A methionine, with its long and flexible sulfur-containing side chain, lies amid the helices of the site examined here. The target is an IrrE N-terminal-like domain-containing protein from Lactobacillaceae, and the design is a 94-residue minibinder.

Target sequence: MKLPKQVKVSGIIYSIVEKKHPEDEGHTVWGFTDYEISKIYIRKGLSEQKKRQTLMHELVHAMLHEAGEDERCNDESIVNPLGNMLDQVLQDNPELINR

Starting binder: NEEEDEEALRTLMKVMIIIIRAIENPEEFSPEEIEERISRAFDKISSSRAERFLRSLIRRLEEFRRSSEDEKLRRRISSIIEGSREVLEKLERQ

Computed backbone of the complex, before any changes:
């Protein structure tokens, strides 16, 4: 399964870009959400399942940010479990993935 | 079909935003208000898809609640489950 190229979050279109070494403050990460330019970066070398899982995680960052939660959108203690739940619901409903 | 699949993805994103807001603002989101908002989010997909999503969502919310040691968070998740169950029960009666 390939990652989508774009996802609309509260009316804002986020571009999804695979990058060999996405960096957050100089450290290589699996994914990174740049709210200012509406881009989500996913590490190229991940398995397809890990890419999807990482994308779900980054989408929660974007959802919180676009909902006006400026401080909480970077709170991993909230983002992690919500991202896992989003990924699990998508896996439970394979028809959503068979596009 | 592809249009129906696209509407289902959009619906899931809307529901996730409702859940996020309910967790962050529990005083603004009673179970009744959560039920109303989730019900409206499903207005463009079939009842059978809405039922499948809700069963899956509730199961995963119950798992999330079980794994949480924070009593405040557990109560917020319980409220979301209650609202979600009301929507599911209404769909099952149709």
């Amino acid at each position: 399964m390939k990652l989508p190229k774009q996802v609309k979050v509260s009316g804002i279109i986020y571009s999804i870009v695979e990058k060999k070494h996405p960096e957050d403050e100089g450290h290589t990460v699996w994914g990174f959400t740049d709210y200012e330019i509406s881009k989500i970066y996913i590490r190229k070398g991940l398995s397809e399942q890990k890419k999807r899982q990482t994308l779900m995680h980054e989408l929660v960052h974007a959802m919180l940010h676009e909902a006006g939660e400026d401080e909480r959108c970077n709170d991993e203690s909230i983002v992690n479990p919500l991202g896992n739940m989003l990924d699990q619901v998508l896996q439970d409903n394979p028809e959503l993935i068979n596009r | 079909n592809e249009e129906e699949d696209e509407e289902a993805l959009r619906t899931l994103m809307k529901v996730m935003i409702i859940i996020i807001r309910a967790i962050e603002n529990p005083e603004e989101f009673s179970p009744e208000e959560i039920e109303e908002r989730i019900s409206r989010a499903f207005d463009k997909i079939s009842s059978s898809r809405a039922e499948r999503f809700l069963r899956s969502l509730i199961r995963r919310l119950e798992e999330f609640r079980r794994s949480s040691e924070d009593e405040k968070l557990r109560r917020r998740i319980s409220s979301i489950i209650e609202g979600s169950r009301e929507v599911l029960e209404k769909l099952e009666r149709q």

All structures and binding effects that follow are computed, and none is a laboratory measurement. Each candidate mutates the reference, the best binder so far, and is compared with it. The starting design is the first reference, and the model cannot place it on the target with confidence.

## Candidate 1: R52S

What happens when R52S trades a long, charged side chain in the binder's third helix for a small, polar one?

Result: The candidate ranks about the same. Ser52 is modelled with a hydrogen bond to the target's Asn93, but this brings no advantage, and the starting design remains the reference.

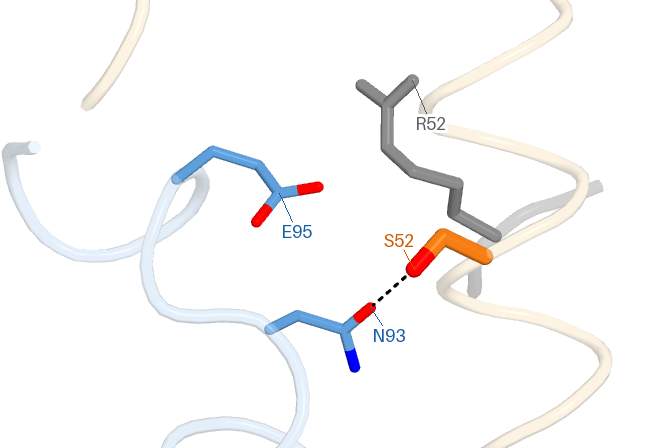
R52S near the target's Asn93 and Glu95, with the old side chain gray, the new one orange and target residues blue. Only one of the repeated predictions is pictured each time, with dashes for its possible hydrogen bonds; only those that persist from model to model count as bonds in the text.

## Candidate 2: L9Y/F53T

How does L9Y/F53T fare, adding an aromatic ring to the first helix and removing one from the third?

Result: Predicted binding is essentially unchanged, so neither mutation is kept. The binder still lacks a reliable placement, leaving no contacts to interpret.

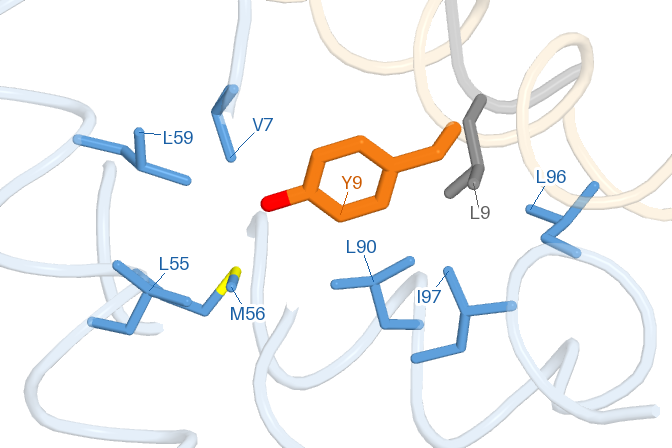
L9Y with the target's Val7, Met56, Leu59, Leu90 and Leu96.

## Candidate 3: I17L/F64M

Does I17L/F64M, one hydrophobic exchange in each of those helices, make a difference?

Result: It ranks level with the reference, which stays. The binder's position remains uncertain, so little can be learned about either residue.

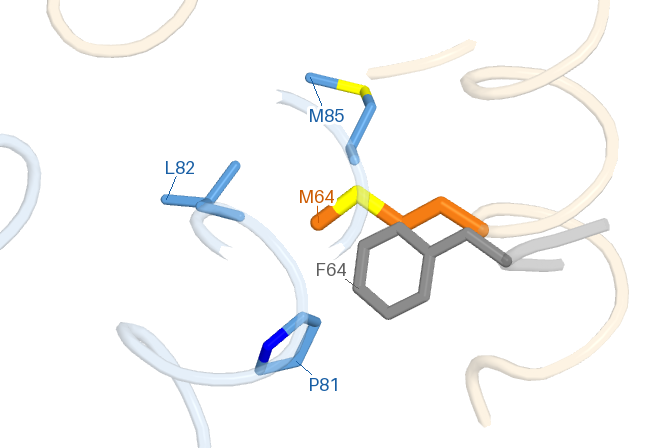
F64M beside the target's Pro81, Leu82 and Met85.

## Candidate 4: F53M/S56A

What about F53M/S56A, which removes a ring and a hydroxyl from the third helix?

Result: The pair underperforms in silico and is dropped. With neither design convincingly docked, contacts cannot explain the decline.

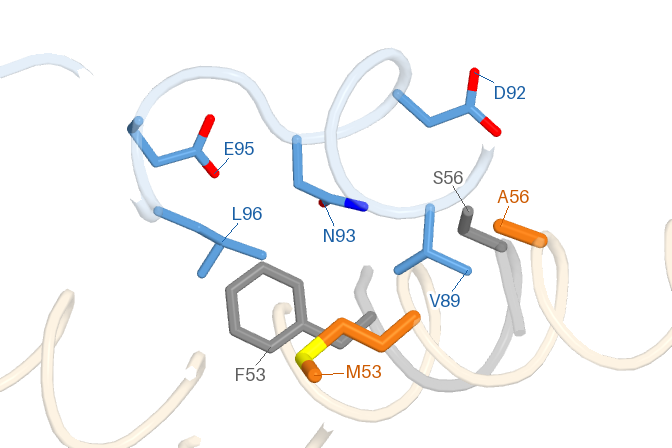
F53M/S56A near the target's Val89, Asp92, Asn93 and Leu96.

## Candidate 5: L9F

What does L9F do, replacing a leucine early in the first helix with a phenyl ring?

Result: This candidate is predicted to bind far better and becomes the reference. The binder now has a defined placement, with its Phe9 against the target's Met1, Pro4 and Leu90. A broad, nonpolar ring plausibly covers this hydrophobic patch more fully than leucine. Tyrosine gave no such gain, but it came with F53T, so we cannot single out its hydroxyl as the cause.

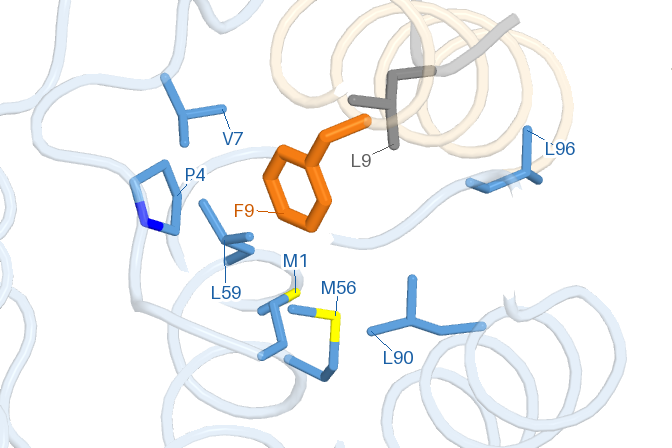
L9F among the target's Met1, Pro4, Met56 and Leu90.

## Candidate 6: R59I

What follows when R59I puts a branched hydrocarbon in place of a positive charge in the third helix?

Result: The design ranks far lower, and arginine stays. The binder's Arg59 forms a salt bridge with the target's Asp92, whereas Ile59 makes no consistent contact. Isoleucine has neither the reach nor the charge to pair with a carboxylate, which probably accounts for the loss.

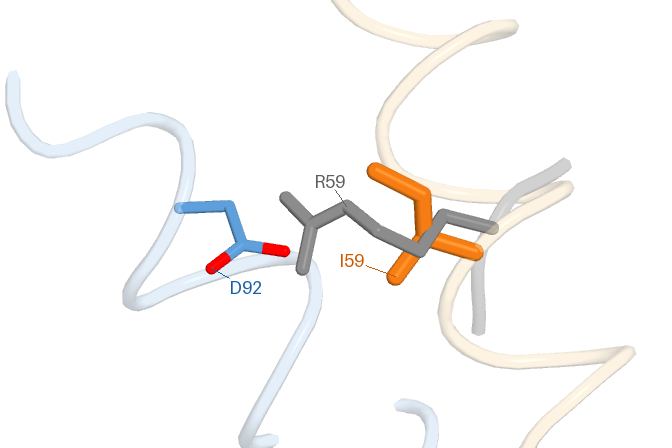
R59I opposite the target's Asp92.

## Candidate 7: I17E

How does the first helix respond to an acid in place of an isoleucine, I17E?

Result: The ranking hardly moves, and the reference is unchanged. Like isoleucine, the binder's Glu17 rests on the target's Val9 and Met63, and it adds a hydrogen bond to the backbone of the target's Ser10. The binder's Arg21 also gains contact with the target's Ala67. The cost of partly burying a charge may cancel these gains.

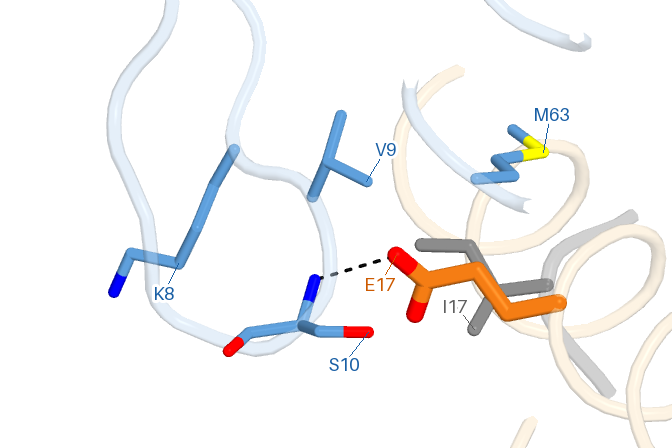
I17E with the target's Val9, Ser10 and Met63.

## Candidate 8: L12I/I17A

What if L12I/I17A reshapes one side chain of the first helix and shortens another?

Result: By the model, this binder is much less likely to bind, and it is set aside. Its Leu12 had touched the target's Leu86, Val89 and Leu90, while Ile12 keeps only Leu90 and picks up Leu96. Ala17 loses the target's Val9 and just grazes Met63.

Elsewhere, the binder's Met13 leaves the target's Val7, and the binder's Arg76 approaches the similarly charged Arg72 of the target. Poorer hydrophobic packing is a likely cause, though the two mutations cannot be separated.

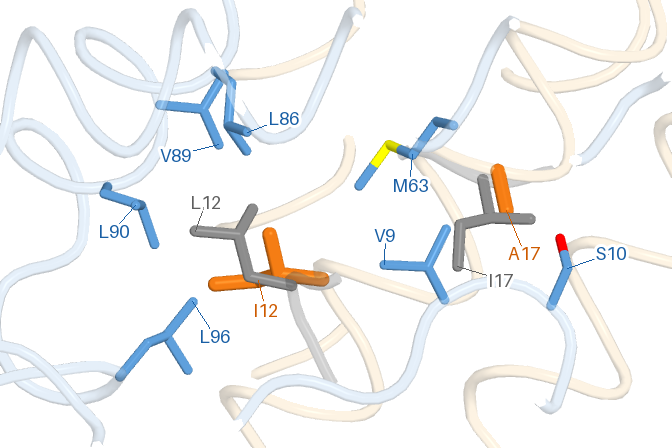
L12I/I17A with the target's Val9, Met63, Leu86, Val89 and Leu90.

## Candidate 9: I20L/R49A

How does I20L/R49A fare, with an isomer swap in the first helix and a truncation in the third?

Result: It underperforms by a wide margin in silico and is discarded. In the reference, the binder's Ile20 sits on the target's Met63 and Leu64, and its Arg49 only brushes the target's Glu95. The candidate can no longer be docked with confidence, and either mutation could be responsible.

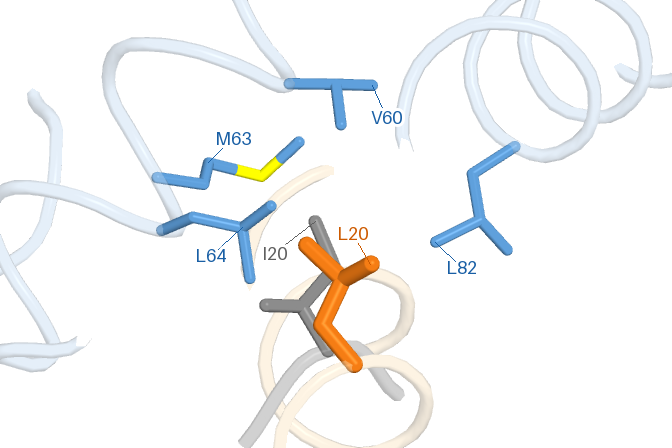
I20L among the target's Val60, Met63, Leu64 and Leu82.

## Candidate 10: E24L

What does E24L do, making an acidic position late in the first helix hydrophobic?

Result: Predicted binding is far worse, so glutamate stays. The binder's Glu24 lies against the target's Leu64 and Glu69 and, despite the like charge of Glu69, forms a salt bridge with the target's Arg72. Leu24 touches all three but cannot pair charges. The binder's Met13 and Ile17 also lose the target's Val7 and Val9, respectively. The salt bridge seems worth more than relief from the nearby repulsion.

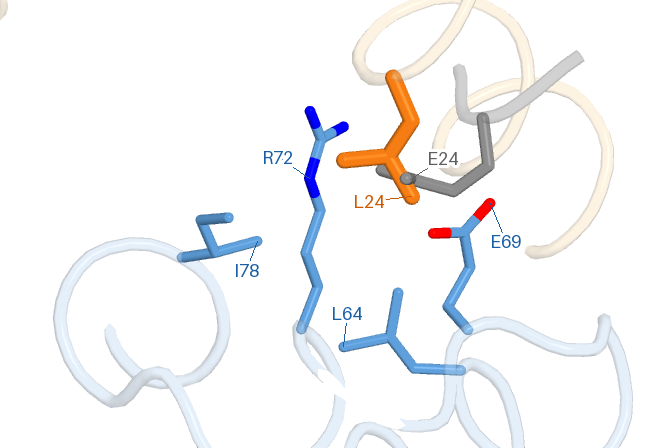
E24L with the target's Leu64, Glu69 and Arg72.

## Candidate 11: R60W

What happens when R60W brings a bulky indole into the third helix?

Result: The candidate ranks far worse and is not kept. The binder's Arg60 does two jobs, lying along the target's Met85, Gln88 and Val89 and forming a salt bridge with Asp92. With tryptophan, the binder's placement becomes uncertain. A rigid, neutral ring presumably cannot replace a flexible chain with a charged tip.

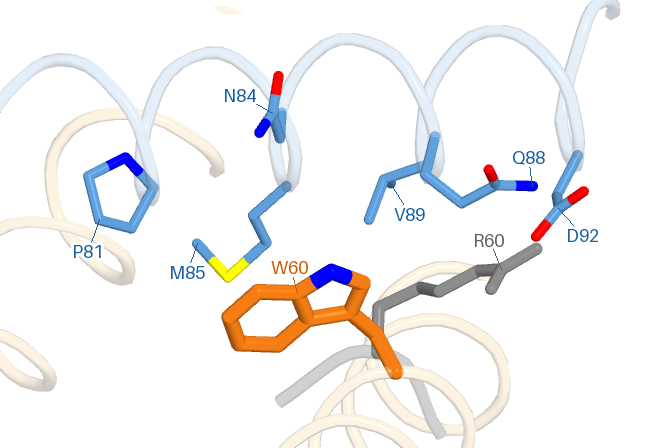
R60W near the target's Met85, Gln88, Val89 and Asp92.

## Candidate 12: E24V

How does a shorter, branched side chain do at the binder's position 24, in E24V?

Result: It ranks lower than the reference, which holds. Val24 touches only the target's Glu69, giving up both Leu64 and the salt bridge to Arg72. The binder's Arg76 also comes near that target arginine. As with leucine, the missing negative charge is a likely reason.

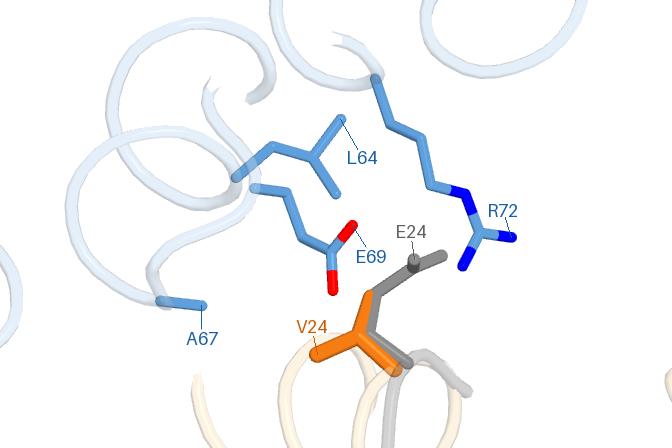
E24V with the target's Leu64, Glu69 and Arg72.

## Candidate 13: R49K

Does it matter which base the third helix carries, as R49K exchanges arginine for lysine?

Result: The lysine version is predicted to bind worse, and Arg49 is retained. Both side chains make only glancing contact with the target's Glu95, so the contacts do not explain the difference.

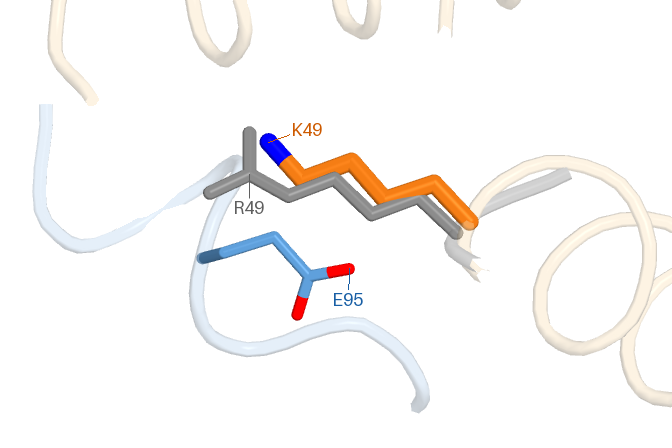
R49K near the target's Glu95.

## Candidate 14: M13L/I17E

What comes of M13L/I17E, two mutations one turn apart in the first helix?

Result: The pair outperforms the reference in silico and takes its place. The binder's Met13 touched the target's Val7 and Leu86, and Leu13 adds Leu59 and Met63. Glu17 keeps the target's Val9 and Met63 while hydrogen bonding to both the backbone and side chain of Ser10. The binder's Asp5 and Arg21 gain contacts with the target's Glu95 and Ala67, respectively.

Since I17E alone changed little, the gain probably comes from leucine fitting this hydrophobic hollow more snugly, whether by itself or together with the glutamate.

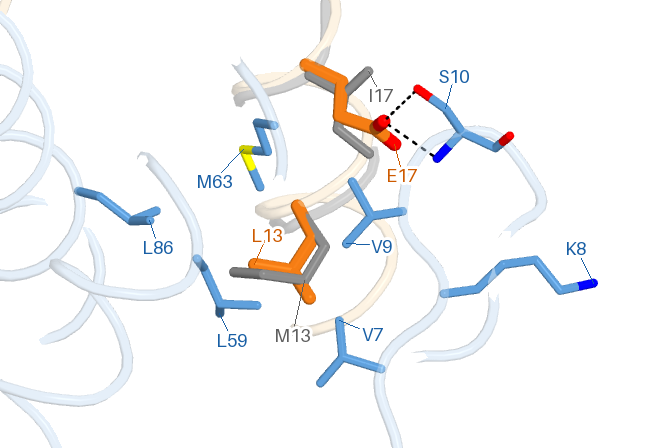
M13L/I17E with the target's Val7, Val9, Ser10, Leu59, Met63 and Leu86.

## Candidate 15: I20V/R60Q

What is the effect of I20V/R60Q, which trims a side chain in the first helix and neutralizes one in the third?

Result: The model finds this candidate less likely to bind, and it is dropped. The binder's Val20 still reaches the target's Met63 and Leu64. Gln60 keeps the target's Met85 and Gln88 but loses Val89 and the salt bridge to Asp92. The binder's Asp5 also leaves the target's Glu95, and its Arg76 nears the target's Arg72. The lost charge pair is a reasonable suspect, although the smaller valine may contribute.

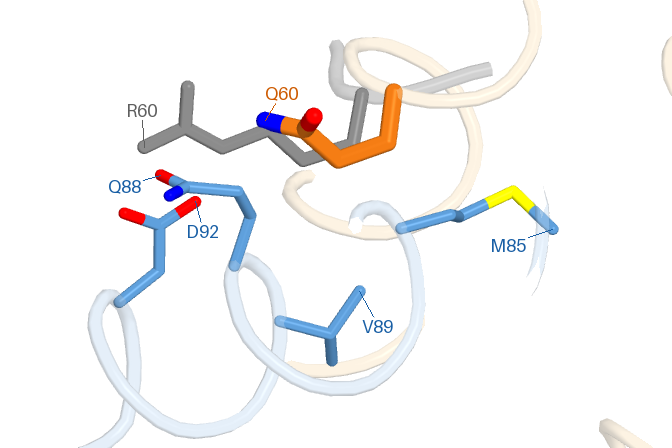
R60Q with the target's Met85, Gln88, Val89 and Asp92.

## Candidate 16: E24A

What if E24A leaves just a methyl group at the binder's position 24?

Result: Alanine ranks worse, and the reference stands. It keeps contact with the target's Glu69 but loses Leu64 and Arg72. The binder's Phe9 gains the target's Pro4, while its Asp5 and Leu13 lose the target's Glu95 and Met63, respectively. Leucine, valine and alanine differ in size, yet all rank below glutamate, pointing to the salt bridge as their common loss.

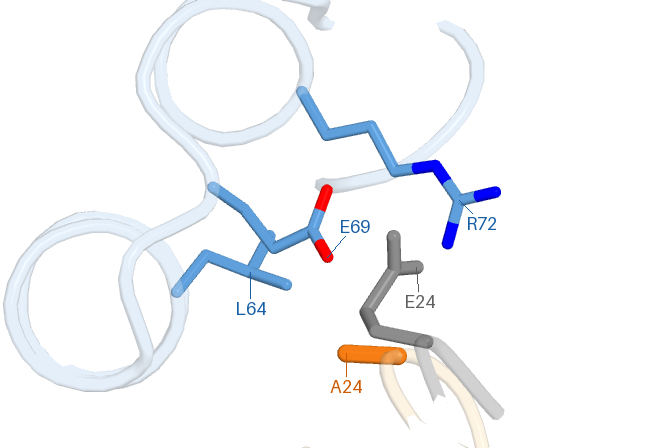
E24A beside the target's Leu64, Glu69 and Arg72.

## Candidate 17: R21M/I23L

How does R21M/I23L fare, removing a charge and moving a branch point in the first helix?

Result: It underperforms in silico, so neither mutation is carried forward. The binder's Arg21 hydrogen bonds to the target's Ser10 and rests on Ala67, whereas Met21 merely skims Ala67. The binder's Glu17 also loses its bond to the Ser10 side chain. Leu23 meets the target's Leu82 more fully than isoleucine did, but this apparently cannot offset the weakened polar network.

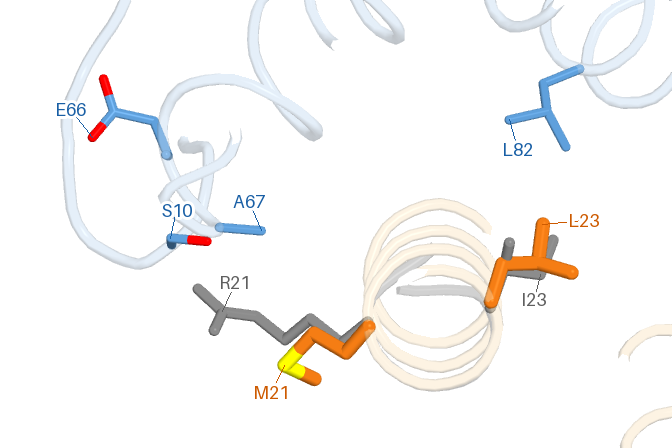
R21M/I23L with the target's Ser10, Ala67 and Leu82.

## Candidate 18: F53I

What does F53I do, replacing a ring in the third helix with a compact, branched side chain?

Result: The design is predicted to bind better and becomes the reference. The binder's Phe53 touched the target's Asn93 and Leu96, while Ile53 touches only Leu96. The binder's Phe9 also loses the target's Met1. These losses do not explain the gain, though isoleucine may sit more comfortably against the leucine. Threonine and methionine were tried here only with other mutations and without a reliable placement, so they offer no clean comparison.

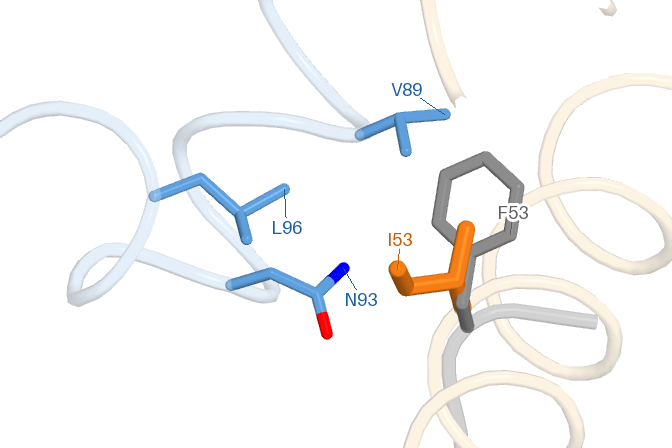
F53I near the target's Val89, Asn93 and Leu96.

## What this target wants

The best design overall carries L9F/M13L/I17E/F53I. It ranks far higher than the starting binder, and its interface is modelled with confidence.

Final binder: NEEEDEEAFRTLLKVMEIIIRAIENPEEFSPEEIEERISRAFDKISSSRAERILRSLIRRLEEFRRSSEDEKLRRRISSIIEGSREVLEKLERQ

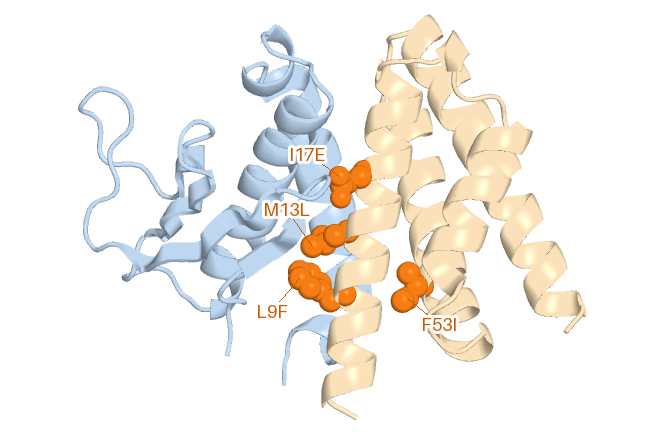
The final complex, with the target pale blue, the binder pale orange and the side chains that differ from the start as orange spheres.

The predictions favor a hydrophobic face on the binder's first helix. Phe9, the source of the largest gain, ends up against the target's Met56 and Leu90. The binder's Leu12, Leu13, Met16 and Ile20 cover the surface around the target's Met63 and Leu86. From the third helix, Ile53 meets the target's Leu96, while Leu61 and Phe64 rest on the target's Met85.

Around this core, the model favors long polar side chains with matching partners. The binder's Arg59 and Arg60 pair with the target's Asp92, its Glu24 with the target's Arg72, and its Arg52 with the target's Glu95. The binder's Glu17 and Arg21 both hydrogen bond to the target's Ser10.

The predictions argue most clearly against removing the binder's charges at positions 24, 59 and 60, and they prefer arginine to lysine at 49. Shrinking or rebranching its side chains at 12, 17 and 20, or replacing Arg21, also looks risky, though that evidence comes only from paired mutations.